Researcher: The target is a helix-turn-helix transcriptional regulator from Eubacteriales, possibly just one domain of it: MNVGQVIREKRLAKNMTQQELADRVQITQSMLCQIERGSKIPTILLAWEIAKVLDFELNDYVSEKS

The starting design is an antibody Fv, numbered sequentially along each chain: VH: EVQLVESGGGLMRPGGSLKLSCAASGFTFSNYLMSWVRQTPEKRLEWVAYILPDEDTTYYADTEKGRFTISRDNAKNTLYLQLSSLKIEDTAMYYCVREDTDTEPVDYWGQGTSVTVSS VL: DIKMTQSPSSMYASLGERVTFTCKASQDIIKILSWFQQRPGKSPKTLIYRASNLADGVPSRFSGSGSGQDYSLTISSLEYEDMGVYFCLQTYNVHDTFGGGTKLELK

This is the structural model for those sequences.
């Protein structure tokens, strides 16, 4: 499961709109839509800010690469 | 009330071009992802393209293979679809669709505009 | 792309009958699925969003359920105006895909 799918799941569980989350982390709704649908990967800093707003732990979703 | 009104359809020969328009009213157009969906004569629904609120980020179904261009003008509350190099299989009713990935992700459909491609 | 498979392709049912349609996704779509009704001669109309939420103005006899890959739409008591074709749609990834539809006809 990529981080965008997790963000979308956690945001919807809180009944938060894309615009509301985007505003809180200071990105555009379009940028958040691209992140959630998997066409863009957020920076680690942005992903951490989103995880704090949505109250989940980012470490569980970091991809392992060899 | 939300209204989506398509126009610009017609009868074309293969290889022709058309530009479809969708006039939107009753909502804040610039907040929504907007799509074109077509219904073939066999009644199958096929997503064609969508464009994000930024007016720049677009996605297309593989079946059109670069022949179509979606655009929007948020100041005019209008969605467009440029159809080029038309094929007989592009014959369909073309619907303007409002998409929202939050509470009501696909919630309004227009009446459709008919495109017929025949030789 | 995520393939959406609807079943049955058509069905006959009587007024007042409980009717259920199914939609199967080729992968987990975390309930990001909508249902649409298309009455004869009309454009499609949204019935259900996010698998189980009823759209505004849709009668309470309609309900949706499911998770993961498996979703269903139920009409608790069939009425005459419910005739038409029912479609599911996933908007989980960047490529939206529709199911093939289920045609509902009265006996």

How does it sit?

Modeller: The light chain lies along the target helix bearing Gln5, Arg8 and Leu12. Heavy-chain CDR-H2 covers target Ser30, Cys33 and Gln34, while CDR-H3 reaches Arg11, Thr17 and Gln18. Both chains meet at target Arg37. All structures and outcomes here are computed predictions, not measurements, and real binding may differ.

Researcher: Heavy-chain Tyr50 hydrogen-bonds to target Arg37. Does the antibody bind better with Y50H?

Modeller: No, it is predicted to bind worse, and no reliable pose emerges. The shorter histidine may be unable to reach the arginine.

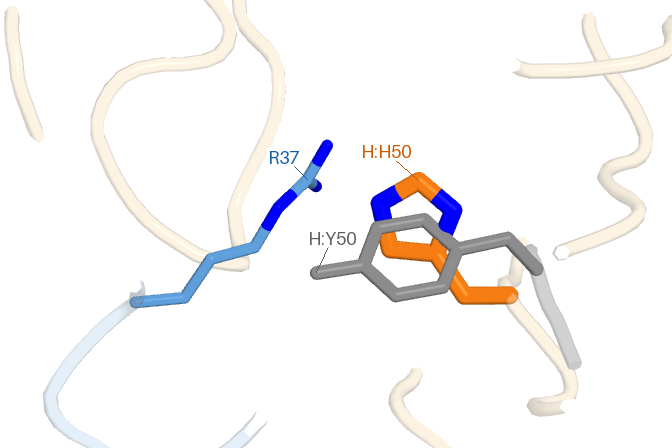
Heavy-chain Y50H beside target Arg37, with the old side chain gray, the new one orange and target residues blue. Each close-up shows one of several predicted models, with close polar atoms joined by dashes; only those that persist from model to model count as bonds in the text.

Researcher: Heavy-chain Asp102 forms a salt bridge with target Arg11, rests on Thr17 and hydrogen-bonds to the Gln18 backbone. Is binding gained or reduced with D102N?

Modeller: Neither; predicted binding is about unchanged. Asparagine keeps only the Thr17 contact, but the heavy-chain Thr101 backbone now bonds to target Arg11, which may help compensate. The charge at 102 seems dispensable.

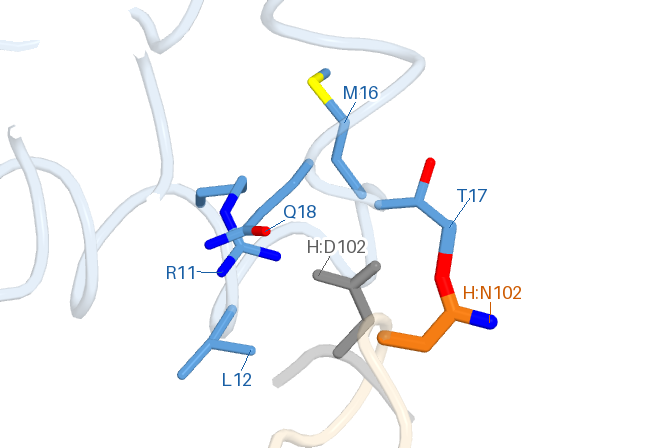
Heavy-chain D102N near target Arg11, Thr17 and Gln18.

Researcher: Light-chain Asp96 forms a salt bridge with target Arg37. How does D96S compare with the starting design?

Modeller: It falls short in predicted affinity, with no dependable pose. Serine cannot balance the arginine's charge, which probably matters where the chains meet.

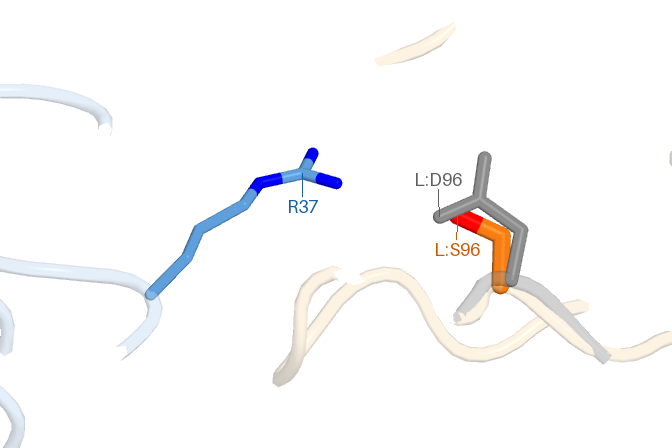
Light-chain D96S laid onto the earlier pose, beside target Arg37.

Researcher: Light-chain Tyr92 packs against and hydrogen-bonds to target Gln5, and its backbone bonds to Arg8. Would Y92V make binding worse or better?

Modeller: Better, by prediction, so this becomes the working design. Valine loses the Gln5 hydrogen bond but keeps the other contacts, and light-chain Ile30 now also meets target Gln5. A smaller side chain may let the loop settle against the helix.

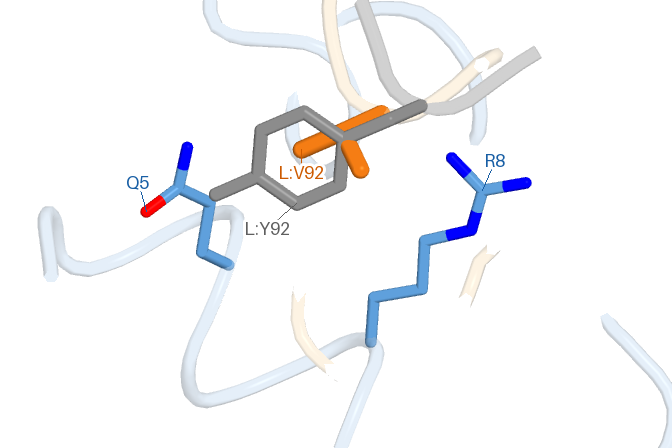
Light-chain Y92V near target Gln5 and Arg8.

Researcher: With light-chain Val92 on target Gln5 and its backbone bonded to Arg8, is V92F likely to strengthen binding?

Modeller: No, it probably weakens it in the model. Phenylalanine keeps both contacts, but light-chain Ile30 leaves target Gln5, as it was with tyrosine. An aromatic ring seems to crowd this spot.

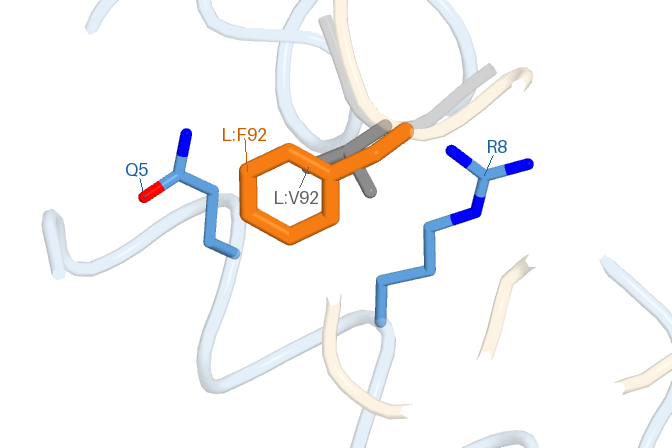
Light-chain V92F near target Gln5 and Arg8.

Researcher: Heavy-chain Asp54 rests against target Ser30. Does D54Y bind better?

Modeller: No, predicted binding is about the same. Tyrosine finds no lasting contact, and heavy-chain Leu52 slips off target Cys33. The contacts don't explain why this costs so little.

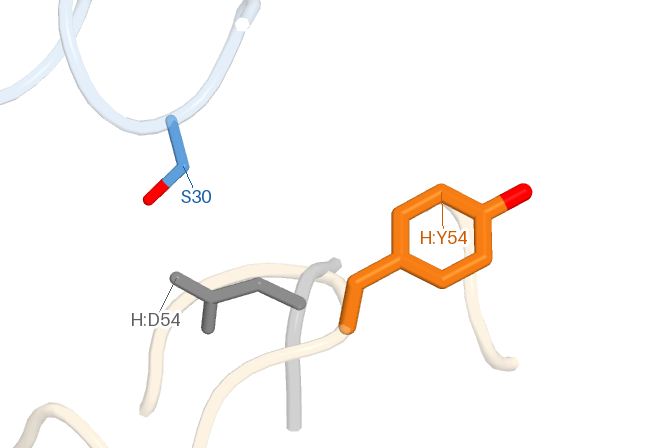
Heavy-chain D54Y beside target Ser30.

Researcher: Light-chain Ile32 only grazes target Arg8 and Leu12. Is binding gained or reduced with I32T?

Modeller: Reduced, the prediction says. Threonine brushes Arg8 alone. Isoleucine may provide useful nonpolar cover, though such faint contacts explain little.

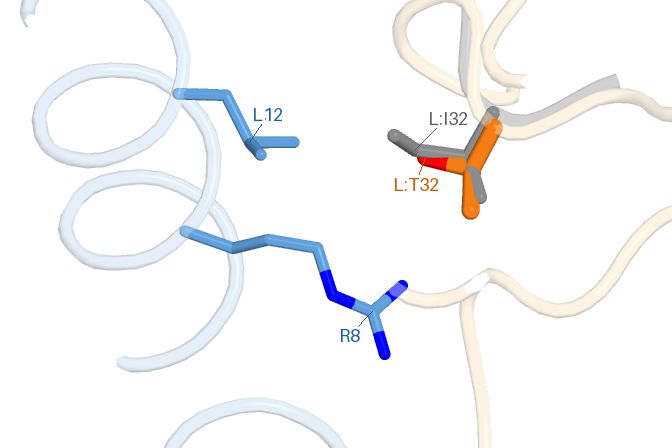
Light-chain I32T near target Arg8 and Leu12.

Researcher: Back at light-chain Val92, against target Gln5 and Arg8, how does V92L compare with the working design?

Modeller: It closely matches it in predicted affinity, so valine stays. Leucine keeps both contacts, suggesting that this position prefers aliphatic side chains to aromatic ones, with some latitude in size.

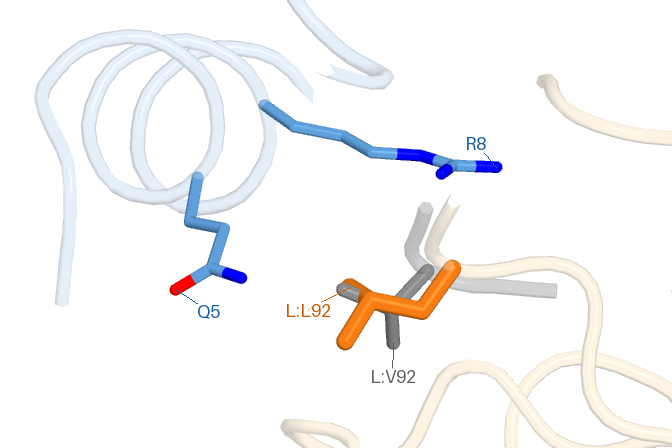
Light-chain V92L near target Gln5 and Arg8.

Researcher: Heavy-chain Thr57 touches target Gln34, and light-chain Ile30 touches target Met1 and Gln5. Would heavy-chain T57M + light-chain I30N be worse or better?

Modeller: Far worse in predicted binding, with no trustworthy pose. One mutation adds length and the other removes a nonpolar surface, but this trial cannot separate their effects.

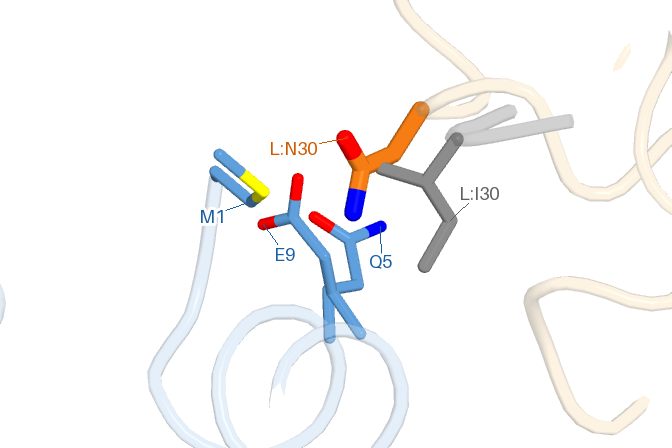
Light-chain I30N near target Met1, Gln5 and Glu9.

Researcher: Heavy-chain Pro53 just brushes target Gln29 and Ser30. Is P53N likely to strengthen binding?

Modeller: Yes, the model expects so, and it joins the working design. Asparagine hydrogen-bonds to target Gln29. Its amide offers a polar partner that proline's ring cannot, which plausibly accounts for the gain.

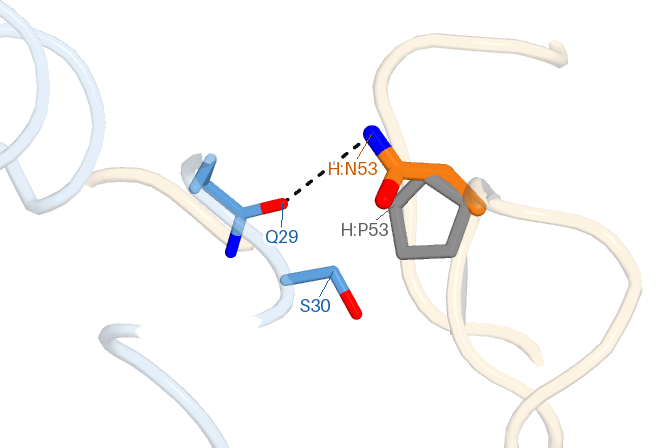
Heavy-chain P53N near target Gln29 and Ser30.

Researcher: Heavy-chain Leu52 lies on target Ser30 and Cys33. Does L52T bind better?

Modeller: No, predicted binding is worse. Threonine touches target Gln34 instead, and other contacts go, including the bond from heavy-chain Tyr50 to target Arg37. Leucine's nonpolar bulk probably seats the loop.

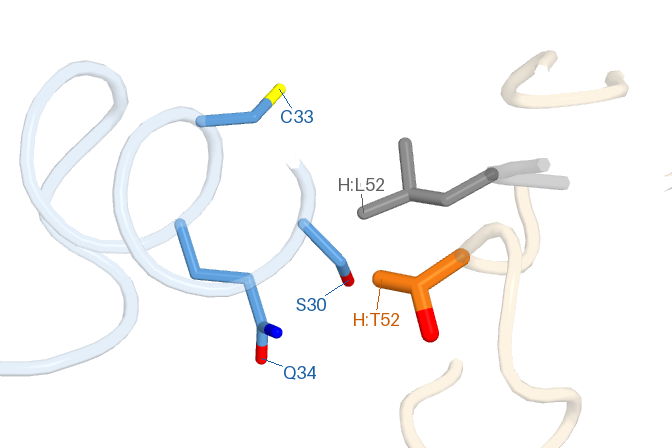
Heavy-chain L52T near target Ser30, Cys33 and Gln34.

Researcher: Heavy-chain Thr57 sits against target Gln34. Is binding gained or reduced with T57I?

Modeller: Neither; it is computed to be about unchanged. Isoleucine still touches Gln34. Heavy-chain Tyr59 gains a hydrogen bond to that glutamine while heavy-chain Asp54 loses target Ser30, perhaps an even trade.

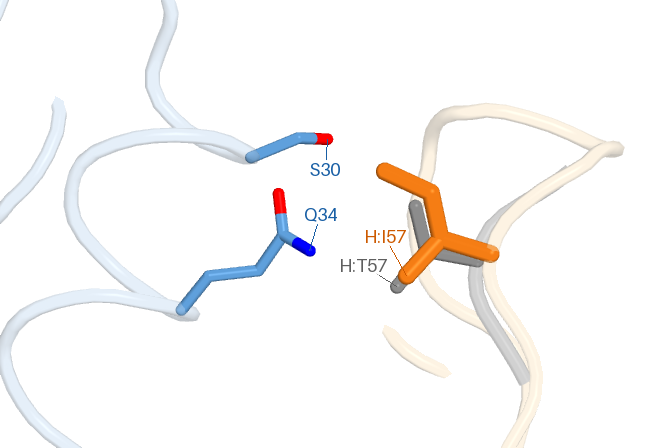
Heavy-chain T57I near target Ser30 and Gln34.

Researcher: Light-chain Ile30 now contacts target Met1, Gln5 and Glu9. How does I30N alone compare with the working design?

Modeller: It falls short in predicted affinity. Asparagine retains only Met1, so isoleucine's nonpolar surface seems to fit the helix better. This mutation may therefore explain part of the earlier pair's loss.

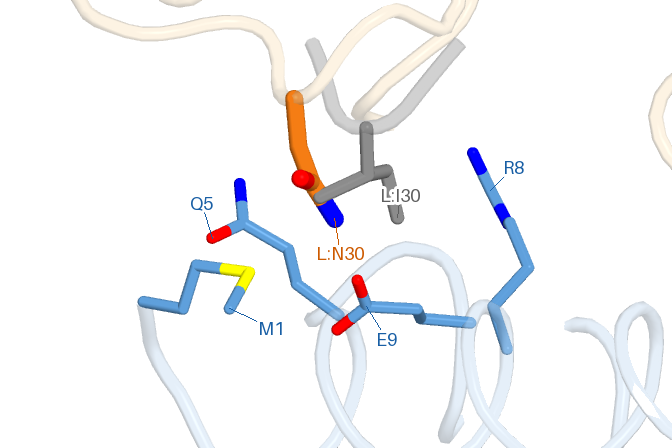
Light-chain I30N near target Met1, Gln5, Arg8 and Glu9.

Researcher: Heavy-chain Asp54 touches and hydrogen-bonds to target Ser30. Heavy-chain Glu104 now forms salt bridges with target Arg8 and Arg11, though it lies near the like-charged Glu36. Would D54Q + E104L be worse or better?

Modeller: Worse, as modelled. Glutamine scarcely reaches Ser30 and leucine makes no stable contact, although heavy-chain Asp102 regains its bridge to target Arg11. Either the lost hydrogen bond or the lost charge pairing could be responsible.

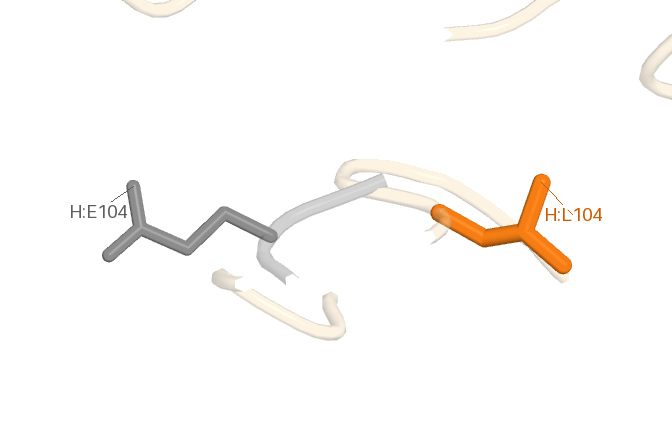
Heavy-chain E104L, with the old binder laid onto the new pose and no target residue close enough to draw.

Researcher: Returning to heavy-chain Thr57, against target Gln34, is T57S likely to strengthen binding?

Modeller: Yes, that is the prediction, and the mutation is kept. Serine and heavy-chain Tyr59 both hydrogen-bond to target Gln34, and light-chain Val94 meets target Ser39. Dropping the methyl may free the hydroxyl to face the glutamine, a bond isoleucine cannot make.

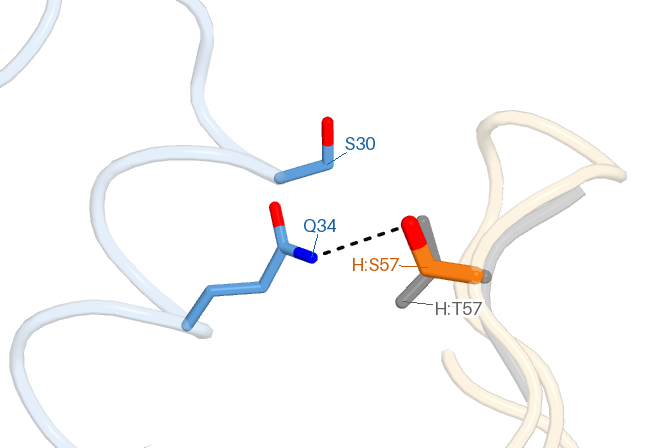
Heavy-chain T57S near target Ser30 and Gln34.

Researcher: Heavy-chain Asp102 currently just rests on target Thr17, and heavy-chain Pro105 has no lasting target contact. Does D102S + P105N bind better?

Modeller: Yes, predicted binding improves, and both are carried forward. Ser102 keeps Thr17, hydrogen-bonds to the target's Gln18 backbone, and bonds through its own backbone to target Arg11. Heavy-chain Thr101 also gains target Cys33. Asn105 makes no steady contact, but replacing proline could relax the loop, so neither mutation gets sole credit.

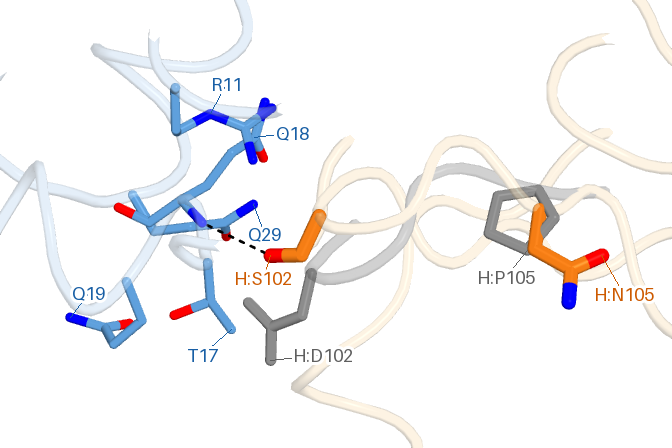
Heavy-chain D102S + P105N near target Arg11, Thr17 and Gln18.

Researcher: Heavy-chain Ser102 holds target Arg11, Thr17 and Gln18, while heavy-chain Glu104 bridges target Arg8 and Arg11 and touches Leu12. Is binding gained or reduced with S102Y + E104R?

Modeller: Greatly reduced in the prediction, and no convincing pose remains. Arginine would bring positive charge toward two target arginines, and tyrosine may be too bulky. Either or both could be the cause.

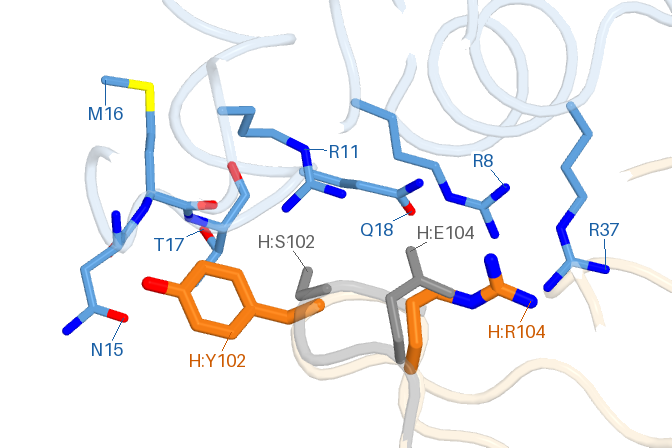
Heavy-chain S102Y + E104R laid onto the earlier pose, near target Arg8, Arg11, Thr17 and Gln18.

Researcher: Heavy-chain Asp54 still touches and hydrogen-bonds to target Ser30. How does D54Q alone compare with the working design?

Modeller: It falls short in predicted affinity. Glutamine only skims target Thr28 and Ser30, and the heavy chain loses packing on target Cys33 and the bond from its Tyr50 to target Arg37. Tyrosine was tolerated before Asp54 had this side-chain bond, so the bond may matter in the present loop, though that is uncertain. The result also means E104L need not explain the earlier pair's loss.

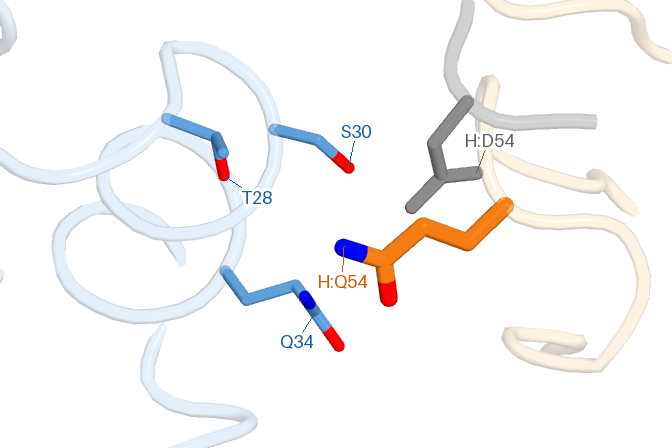
Heavy-chain D54Q near target Thr28, Ser30 and Gln34.

Researcher: Which design comes out best overall?

Modeller: The one carrying heavy-chain P53N + T57S + D102S + P105N and light-chain Y92V. It is predicted to bind far better than the start, with moderate confidence in the interface.

Its sequence is: VH: EVQLVESGGGLMRPGGSLKLSCAASGFTFSNYLMSWVRQTPEKRLEWVAYILNDEDSTYYADTEKGRFTISRDNAKNTLYLQLSSLKIEDTAMYYCVREDTSTENVDYWGQGTSVTVSS VL: DIKMTQSPSSMYASLGERVTFTCKASQDIIKILSWFQQRPGKSPKTLIYRASNLADGVPSRFSGSGSGQDYSLTISSLEYEDMGVYFCLQTVNVHDTFGGGTKLELK

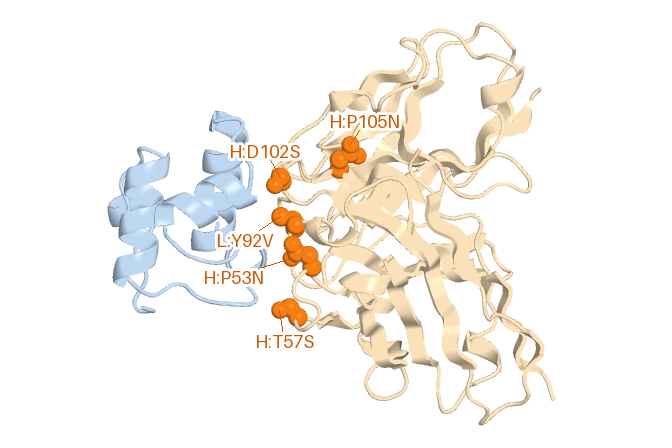
The final complex, with the target pale blue, the binder pale orange and the changed side chains as orange spheres.

Researcher: What does this target want from a binder?

Modeller: The predictions favor surrounding target Arg37 with heavy-chain Tyr50 and two acids, heavy-chain Glu99 and light-chain Asp96. Heavy-chain Glu104 complements target Arg8 and Arg11, although neither it nor Glu99 is tested alone.

Along the target's first helix, they favor aliphatic side chains: light-chain Ile30, Ile32, and valine or leucine at 92. Across target Gln29 to Gln34, they favor heavy-chain Leu52 for packing, flanked by short hydrogen-bonding residues, Asn53, Asp54 and Ser57. Near target Thr17 and Gln18, heavy-chain Ser102 paired with Asn105 does well, and no charge seems needed at 102.

They argue against disturbing the partners of target Arg37, putting an aromatic ring at light-chain 92, swapping the packing leucine or isoleucines for smaller polar residues, placing glutamine at heavy-chain 54, or combining bulk at heavy-chain 102 with positive charge at 104.